# Fitting an antibody to a pilus regulatory protein

How can one binder satisfy both aromatic rings and charged side chains? This site on the major pilus subunit operon regulatory protein of Escherichia coli presents a helix bearing tyrosines and a leucine, with arginines, a lysine and a glutamate close by.

Target: MSEYMKNEILEFLNRHNGGKTAEIAEALAVTDYQARYYLLLLEKEGMVQRSPLRRGMATYWFLKGEMQAGQNCSSTT

Starting antibody Fv: VH: QVQLQESGPGLVKPSETLSLTCTVSGFSIKYYFWHWVRQAPGKGLEWLGVIDDDGDTSYNTPFTSRLTISVDTSKNQFSLKLSSVTAADTAVYYCARGGLPGIAHWGQGTLVTVSS VL: EIVLTQSPDFQSVTPKEKVTITCRASQSVGSYLHWYQQKPDQSPKLLIKHASTLESGIPSRFSGSGSGTDFTLTINSLEAEDAATYYCQQSYNSYGTFGQGTKLEIK

Folding the sequences together gives this model.
């Protein structure tokens, strides 16, 4: 169950090039609390990363492996 | 080996603000949900609220007007403020780390007495 | 708002007997229902997570079942050390709701 949800989140992030917690929750038909739990777990495991915290802005999540694997992802913005 | 330690005054006067801090050691506060739960003498567990590492909170409905939970990431701490206290707020207050699989890590609890 | 109602509030039981405690949720929580044991002057201890999964270090005489709205904690062959108060708690949403508790005493 936990592994299923983690894989669904990683697939979503791959397909959409990132996403907000609420978008992931809606797509997976889970609560925002549930989605955030798995996202935090994936972040601790090094599989995703979150955008810097900004006042009034929702947190965005991205695949870390693709951006971390020595690709040019850090300079693309 | 996550450890949580509640700290703050054990005695608070009626109408004043109850203030507690939970110091977290062995782990960063960043990846988890952080709860306050209280228990009045001889009574059951009462969930007060939760904060995540982005500072987003949820509060138990009876407490929404009086309760503030905050996080200080530089000190690896999170805090509780409960305003306008009465004798009904006398309880043991627990801080805890939780998530979807429940709440596995609890502080030892601290008794706060509200009395003149 | 999710309300958890436990039954019974209190039970006096004989050692070695089977004990059953129920928790009913006012709306479905899926399998996001957990059980805690609390002994006097101690912090609560997680026993069962996700309705039926034993927490590490918990004796196998404890078991949990149910999903949705109706959940059961079972203690097979009660031990004297099992005298405590038991709570259910949900994590379906961010409001970490507890049941009112069930106190077990040894006859």
């Amino acid at each position: 169950m936990s592994e299923y949800m983690k894989n669904e989140i990683l697939e979503f992030l791959n397909r959409h090039n990132g996403g907000k917690t609420a978008e992931i929750a809606e797509a997976l038909a889970v609560t925002d609390y549930q989605a955030r739990y798995y996202l935090l777990l994936l972040e601790k495991e090094g599989m995703v990363q979150r955008s810097p915290l900004r006042r009034g802005m929702a947190t965005y999540w991205f695949l870390k492996g693709e951006m971390q694997a020595g690709q040019n992802c850090s300079s693309t913005t | 080996q996550v450890q949580l330690q509640e700290s703050g005054p054990g005695l608070v006067k009626p109408s004043e603000t109850l203030s507690l801090t939970c110091t977290v050691s062995g782990f960063s506060i960043k990846y988890y949900f952080w709860h306050w739960v209280r228990q009045a003498p001889g009574k059951g567990l009462e969930w007060l609220g939760v904060i995540d590492d982005d500072g987003d909170t949820s509060y138990n409905t009876p407490f929404t007007s009086r309760l503030t939970i905050s996080v200080d990431t530089s000190k690896n701490q999170f805090s509780l403020k409960l305003s306008s206290v009465t004798a009904a707020d006398t309880a043991v207050y627990y801080c805890a780390r939780g998530g979807l699989p429940g709440i596995a890590h609890w502080g030892q609890g601290t008794l706060v007495t509200v009395s003149s | 708002e999710i309300v958890l109602t436990q039954s019974p509030d209190f039970q006096s039981v004989t050692p070695k007997e089977k004990v059953t405690i129920t928790c009913r949720a006012s709306q479905s929580v899926g399998s996001y229902l957990h059980w805690y044991q609390q002994k006097p002057d101690q912090s609560p201890k997680l026993l069962i997570k996700h309705a039926s999964t034993l927490e590490s270090g918990i004796p196998s005489r404890f078991s949990g079942s149910g999903s949705g709205t109706d959940f059961t904690l079972t203690i097979n062959s009660l031990e004297a050390e099992d005298a405590a108060t038991y709570y259910c708690q949900q994590s379906y949403n961010s409001y970490g709701t507890f049941g009112q508790g069930t106190k077990l005493e040894i006859k």

All structures are computed, and changes in binding are predictions rather than laboratory measurements. Binder residues are marked HC (heavy chain) or LC (light chain), and unmarked residues belong to the target. Numbering is sequential along each chain.

## Mutant 1

Q: HC Leu100 and HC Pro101, in CDR-H3, both touch Tyr37, and the leucine also meets Tyr33, Gln34 and Tyr38. LC Tyr32 touches Gln34, while LC Tyr92 contacts Thr31 and Gln34. Comment on whether HC L100I and P101S with LC Y32I and Y92K favour or disfavour binding.

A: They disfavour predicted binding, so the starting design stays. No reliable pose emerges, and no single mutation can be blamed.

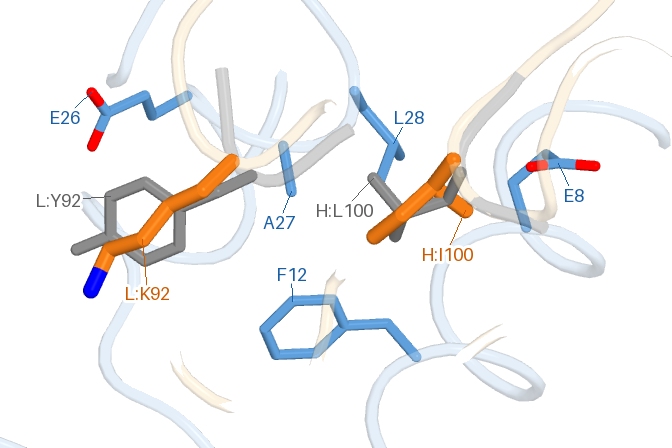
HC L100I and LC Y92K near target Glu8, Phe12 and Glu26, with the old binder laid onto the new pose (old side chains gray, new orange, target blue). The close-ups each come from a single predicted structure, whose polar contacts are dashed; the description keeps to bonds found in a majority of the models.

## Mutant 2

Q: In CDR-H1 and CDR-H2, HC Tyr32 grazes Leu40, while HC Ile29, HC Gly55 and HC Asp56 lack steady contacts. Is binding lost with HC I29L, Y32E, G55E and D56Y?

A: No, a large gain is predicted, and all four mutations are carried forward. HC Glu32 forms a salt bridge with Lys44 and HC Tyr56 lies against Arg36, although HC Phe27 leaves Lys44. Acids and aromatic rings both suit positive side chains, which may explain the gain, but neither is tested alone.

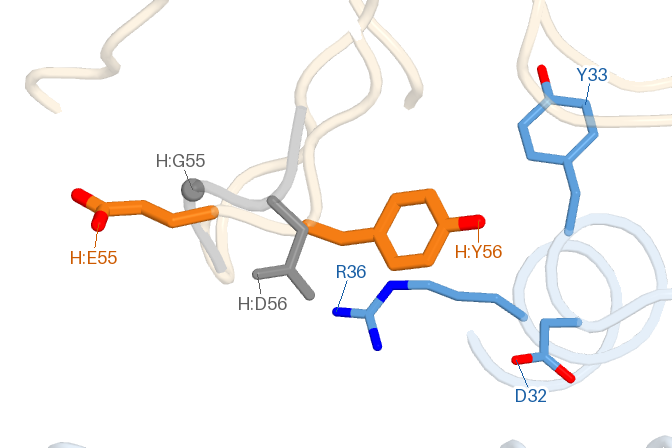
HC D56Y and G55E near target Asp32, Tyr33 and Arg36.

## Mutant 3

Q: LC Ser94, in CDR-L3, rests against Tyr33; HC Thr57 has no steady partner. True or false: with HC T57K and LC S94A, the antibody no longer binds as well as the best design so far.

A: False; it is predicted to bind better, and both mutations are kept. LC Ala94 still touches Tyr33, and HC Lys57 finds no partner. A methyl group may suit the ring better than a hydroxyl, though the unchanged contacts cannot settle this.

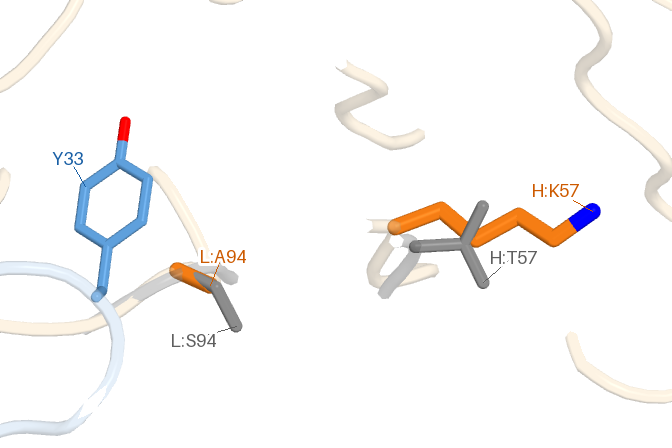
LC S94A and HC T57K, with target Tyr33.

## Mutant 4

Q: HC Tyr31 touches Glu43 and Lys44; HC Asp54 pairs with Arg36 and Arg50. LC Tyr92 contacts Thr31 and Gln34, and LC Ala94 meets Tyr33. Comment on whether HC Y31R and D54W with LC Y92H and A94M favour or disfavour binding.

A: They strongly disfavour modelled binding and are dropped. HC Arg31 gains a salt bridge to Glu43, but HC Trp54 forfeits both arginine bridges. LC His92 keeps only its backbone hydrogen bonds, and LC Met94 touches Tyr33 while HC Tyr56 loses that ring. The losses plausibly outweigh the new charge pair.

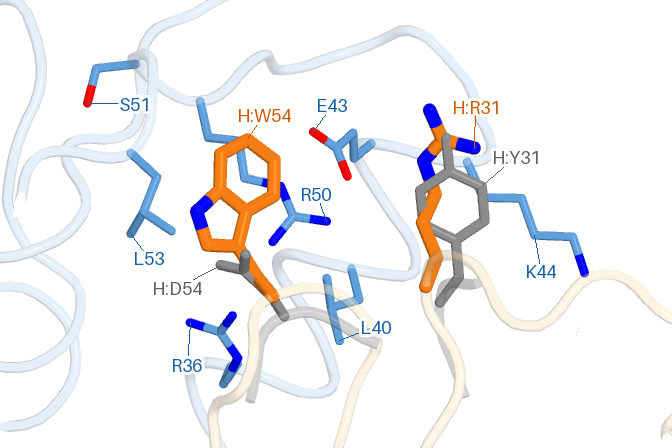
HC D54W and Y31R near target Arg36, Glu43, Lys44 and Arg50.

## Mutant 5

Q: HC Phe33 sits against Tyr33, Arg36, Tyr37 and Leu40, and HC His35 brushes Tyr33. HC Asp54 bridges both arginines, and LC Tyr32 touches Gln34. Is binding lost with HC F33D, H35L and D54A plus LC Y32S?

A: Yes, predicted binding declines sharply, and the mutant is discarded. Its pose is too uncertain to read. One suspect is the charge replacing HC Phe33, since burying a carboxylate among largely nonpolar neighbours is costly.

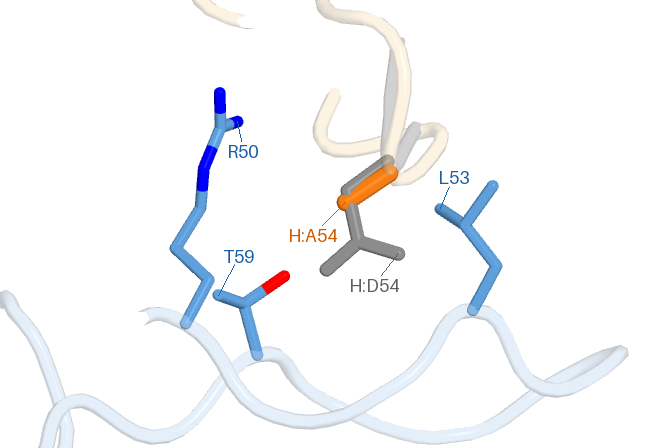
HC D54A near target Arg50, Leu53 and Thr59, with the old binder laid onto the new pose.

## Mutant 6

Q: HC Leu100 touches Tyr33, Gln34, Tyr37 and Tyr38. LC Tyr32 meets Gln34, LC Ala94 meets Tyr33, and LC Ser31 has no steady contact. True or false: HC L100I with LC S31K, Y32L and A94S weakens binding.

A: False; it is expected to bind about as well, and is not adopted. HC Ile100 misses Tyr38, LC Leu32 and LC Ser94 retain their partners, and LC Lys31 finds none. HC Tyr31 gains Leu40, so small effects may cancel.

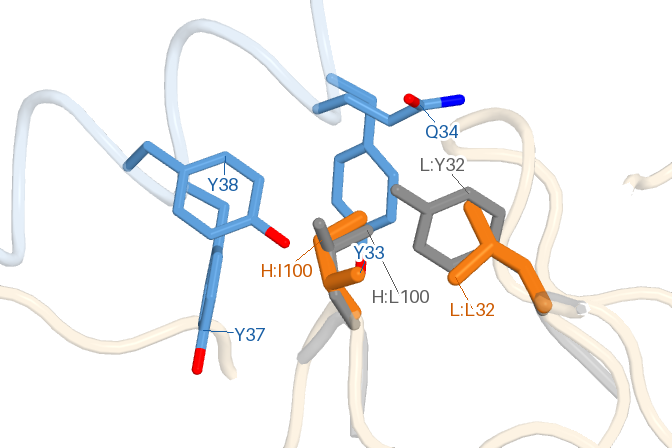
HC L100I and LC Y32L near target Tyr33, Gln34, Tyr37 and Tyr38.

## Mutant 7

Q: In CDR-H3, HC Pro101 touches Tyr37 and HC Ile103 has no steady contact. Comment on whether HC P101G and I103F favour or disfavour binding.

A: They do neither in the prediction, so the best design so far stands. Neither new residue holds the target, suggesting that the proline contact is dispensable. HC Asp54 loses its salt bridges, but HC Asp53 and HC Glu55 pair with Arg36, perhaps compensating.

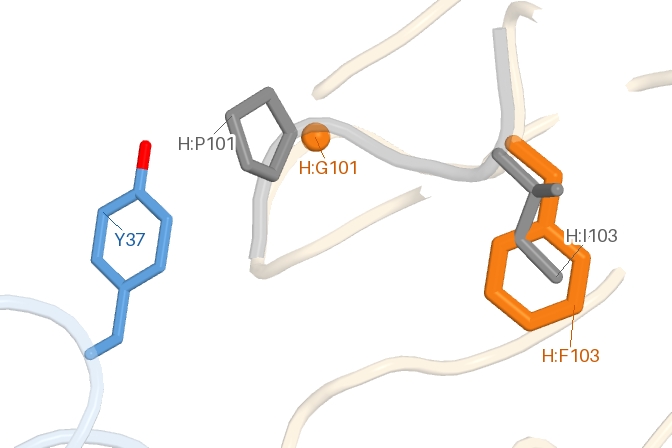
HC P101G and I103F, with target Tyr37.

## Mutant 8

Q: HC Leu100 nestles among Gln34 and the three target tyrosines; LC Asn93 skims Thr31 and Tyr33. Is binding lost with HC L100G and LC N93D?

A: Yes, computed binding falls steeply, and neither mutation is kept. HC Gly100 only grazes Tyr37, LC Asp93 stays peripheral, and HC Arg97 now lies near the like-charged Lys44. Removing the leucine side chain probably leaves a gap among the rings.

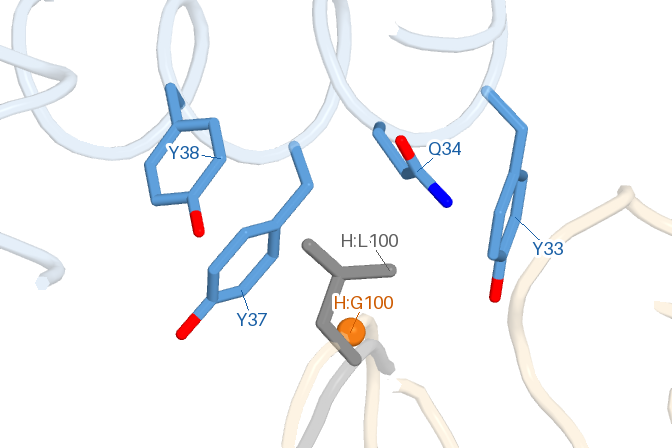
HC L100G near target Tyr33, Gln34, Tyr37 and Tyr38.

## Mutant 9

Q: HC Leu100 reaches all three target tyrosines, while LC Ser91 just brushes Tyr33. True or false: with HC L100I and LC S91A, the antibody binds less well than the best design so far.

A: True, it is predicted to bind far less well and is dropped. HC Ile100 misses Tyr38, LC Ala91 stays marginal, and HC Arg97 approaches Lys44, though LC Tyr32 gains a hydrogen bond to Gln34. Mutant 6 tolerates this isoleucine, so the alanine or the combination may be responsible.

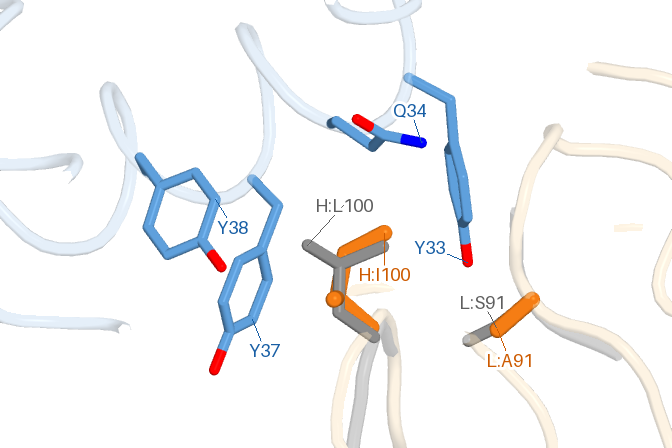
HC L100I and LC S91A near target Tyr33, Gln34, Tyr37 and Tyr38.

## Mutant 10

Q: HC Asp54 bridges Arg36 and Arg50 and touches Leu53; HC Leu100 sits in the tyrosine cluster. Comment on whether HC D54S and L100I favour or disfavour binding.

A: They greatly disfavour predicted binding and are set aside. HC Ser54 has no steady contact and HC Ile100 misses Tyr38. HC Glu55 takes over both arginines, so lost packing at two places may matter more than lost charge.

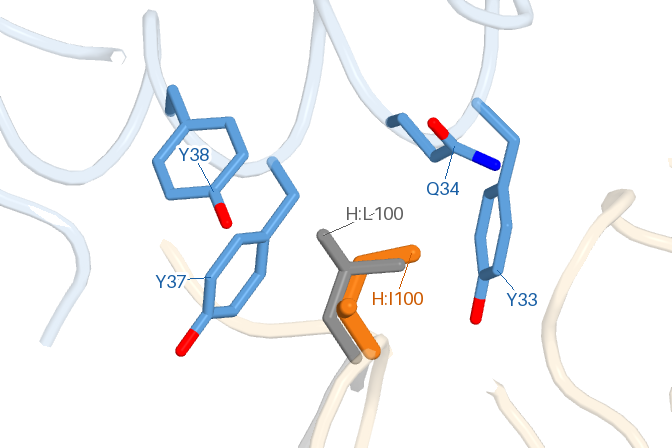
HC L100I near target Tyr33, Gln34, Tyr37 and Tyr38.

## Mutant 11

Q: HC Leu100 and LC Ala94 both contact the tyrosine cluster, sharing Tyr33. Is binding lost with HC L100W and LC A94H?

A: Yes, a large decline is predicted, and both are rejected. No dependable pose remains to inspect, but two bulkier side chains could crowd Tyr33.

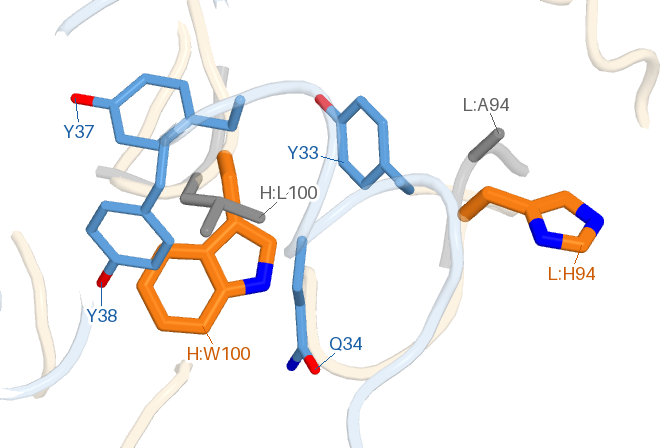
HC L100W and LC A94H, with target Tyr33, Gln34, Tyr37 and Tyr38.

## Mutant 12

Q: LC Tyr32, in CDR-L1, lies against Gln34; HC Ile103 lacks a steady partner. True or false: HC I103F with LC Y32L weakens binding.

A: False; modelled binding improves slightly, and both mutations are carried forward. LC Leu32 still meets Gln34, and HC Phe103 makes no lasting contact. The contacts do not explain the gain, and each mutation also appears in an earlier neutral mutant.

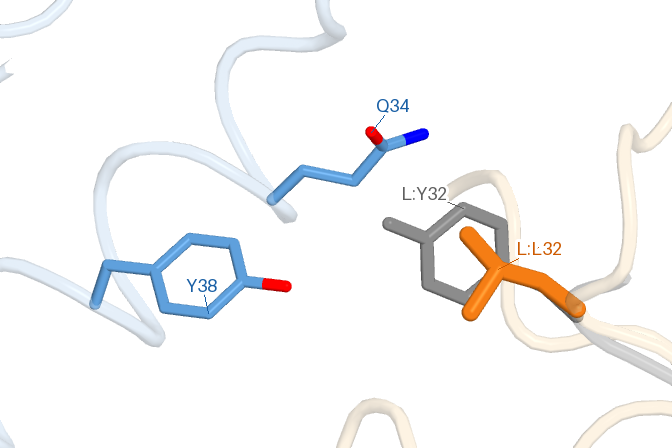
LC Y32L near target Gln34 and Tyr38.

## Mutant 13

Q: HC Tyr31 touches Glu43 and Lys44. LC Tyr92 rests on Thr31 and makes backbone hydrogen bonds with Thr31 and Gln34. Comment on whether HC Y31F and LC Y92F favour or disfavour binding.

A: They are predicted to do neither, and the tyrosines stay. The phenylalanines preserve all these contacts, suggesting that neither hydroxyl contributes much.

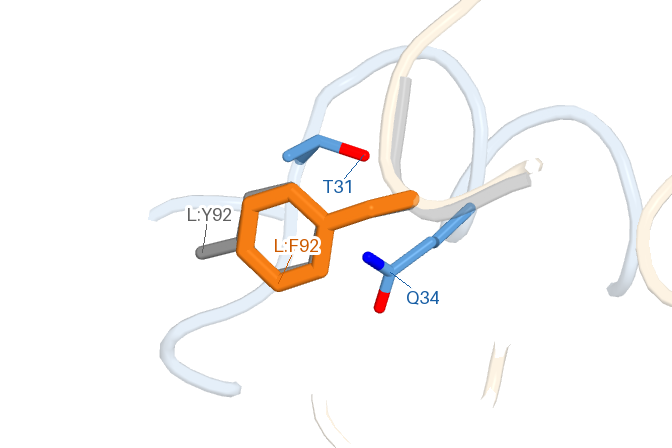
LC Y92F near target Thr31 and Gln34.

## Mutant 14

Q: HC Leu100 spans the tyrosine cluster, whose Tyr33 LC Ser91 scarcely reaches. Is binding lost with HC L100V and LC S91F?

A: Yes, computed binding drops greatly, and the pair is discarded. HC Val100 loses Tyr33 and Tyr38, and HC Arg97 nears Lys44. LC Phe91 does reach Tyr33, but may either crowd it or fail to make up for the shorter valine.

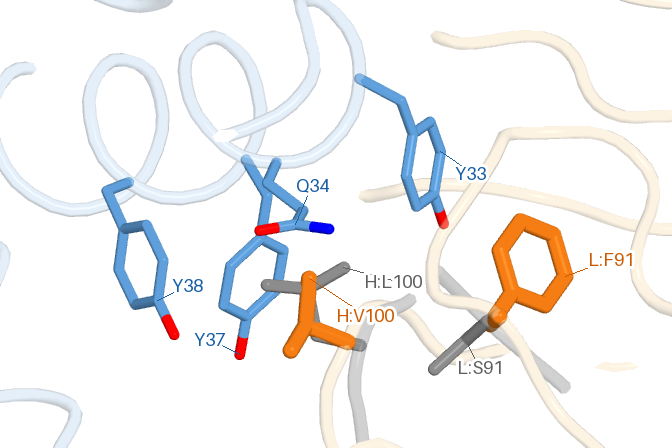
HC L100V and LC S91F near target Tyr33, Gln34, Tyr37 and Tyr38.

## Mutant 15

Q: In the best design so far, HC Asp53 brushes Arg50 and HC Asp54 forms a salt bridge with it. True or false: HC D53E and D54W weaken binding.

A: False; predicted binding is about the same, and the design is unchanged. HC Glu53 has no steady partner, while HC Trp54 lies against Arg50 and Leu53. Ring packing may substitute for the salt bridge, so this tryptophan alone is unlikely to explain mutant 4.

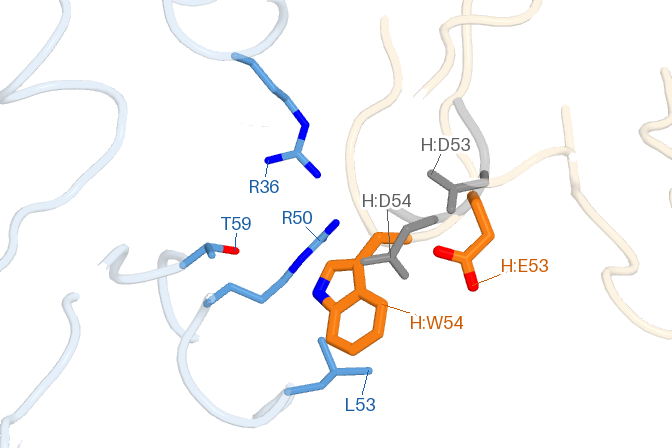
HC D54W and D53E near target Arg36, Arg50, Leu53 and Thr59.

## Mutant 16

Q: LC Tyr92 contacts Thr31 and Gln34, and LC Ala94 touches Tyr33. Is binding lost with LC Y92N and A94D?

A: Yes, predicted binding declines, and neither is kept. LC Asn92 retains the backbone hydrogen bonds and adds a hydrogen bond to Gln34, but no longer rests on Thr31. LC Asp94 puts a charge against Tyr33. Either change could account for the loss.

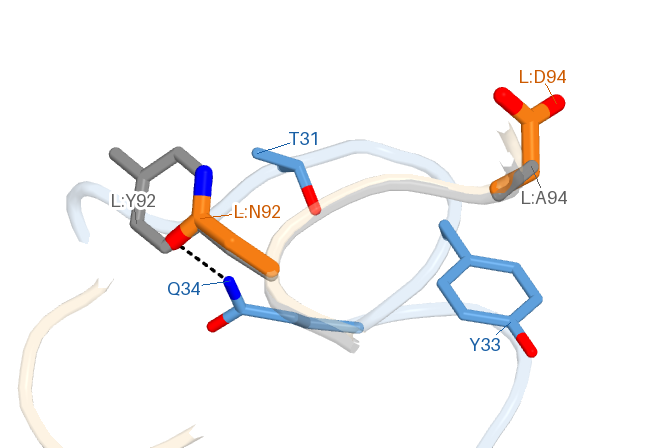
LC Y92N and A94D near target Thr31, Tyr33 and Gln34.

## What this target wants

The overall best is mutant 12, predicted to bind far better than the start, with a confidently modelled interface. It carries HC I29L, Y32E, G55E, D56Y, T57K and I103F, plus LC Y32L and S94A.

Final design: VH: QVQLQESGPGLVKPSETLSLTCTVSGFSLKYEFWHWVRQAPGKGLEWLGVIDDDEYKSYNTPFTSRLTISVDTSKNQFSLKLSSVTAADTAVYYCARGGLPGFAHWGQGTLVTVSS VL: EIVLTQSPDFQSVTPKEKVTITCRASQSVGSLLHWYQQKPDQSPKLLIKHASTLESGIPSRFSGSGSGTDFTLTINSLEAEDAATYYCQQSYNAYGTFGQGTKLEIK

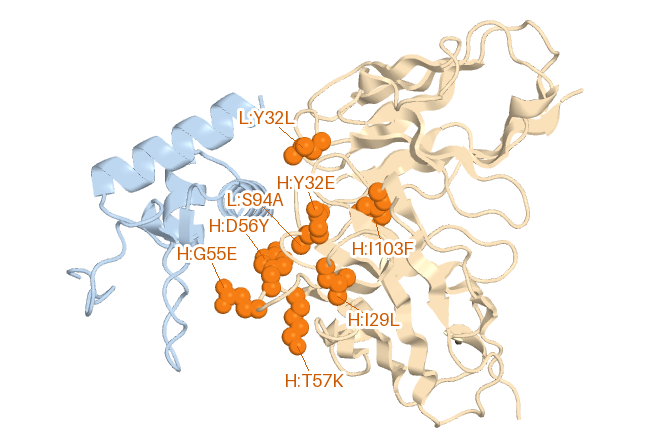
The final complex, with the target pale blue, the binder pale orange and side chains that differ from the start as orange spheres.

The predictions favour a nonpolar centre, with HC Phe33 and HC Leu100 against the helix tyrosines. Of the residues tried at HC 100, only leucine is seen to reach all three rings. Around this centre they favour acids facing positive charges: HC Glu32 at Lys44, HC Asp52 and HC Glu55 at Arg36, and HC Asp54 at Arg50, where tryptophan can also serve. HC Tyr56 adds a ring against Arg36 and Tyr33.

At the edges, tyrosine or phenylalanine suits HC 31 and LC 92, leucine or tyrosine suits LC 32, and a small uncharged residue suits LC 94. Because the mutations come in groups, the cautions are inferences: the predictions favour avoiding a much smaller or larger residue at HC 100, charge at HC 33, alanine or serine at HC 54, replacement of LC Ser91, and bulk or charge at LC 94.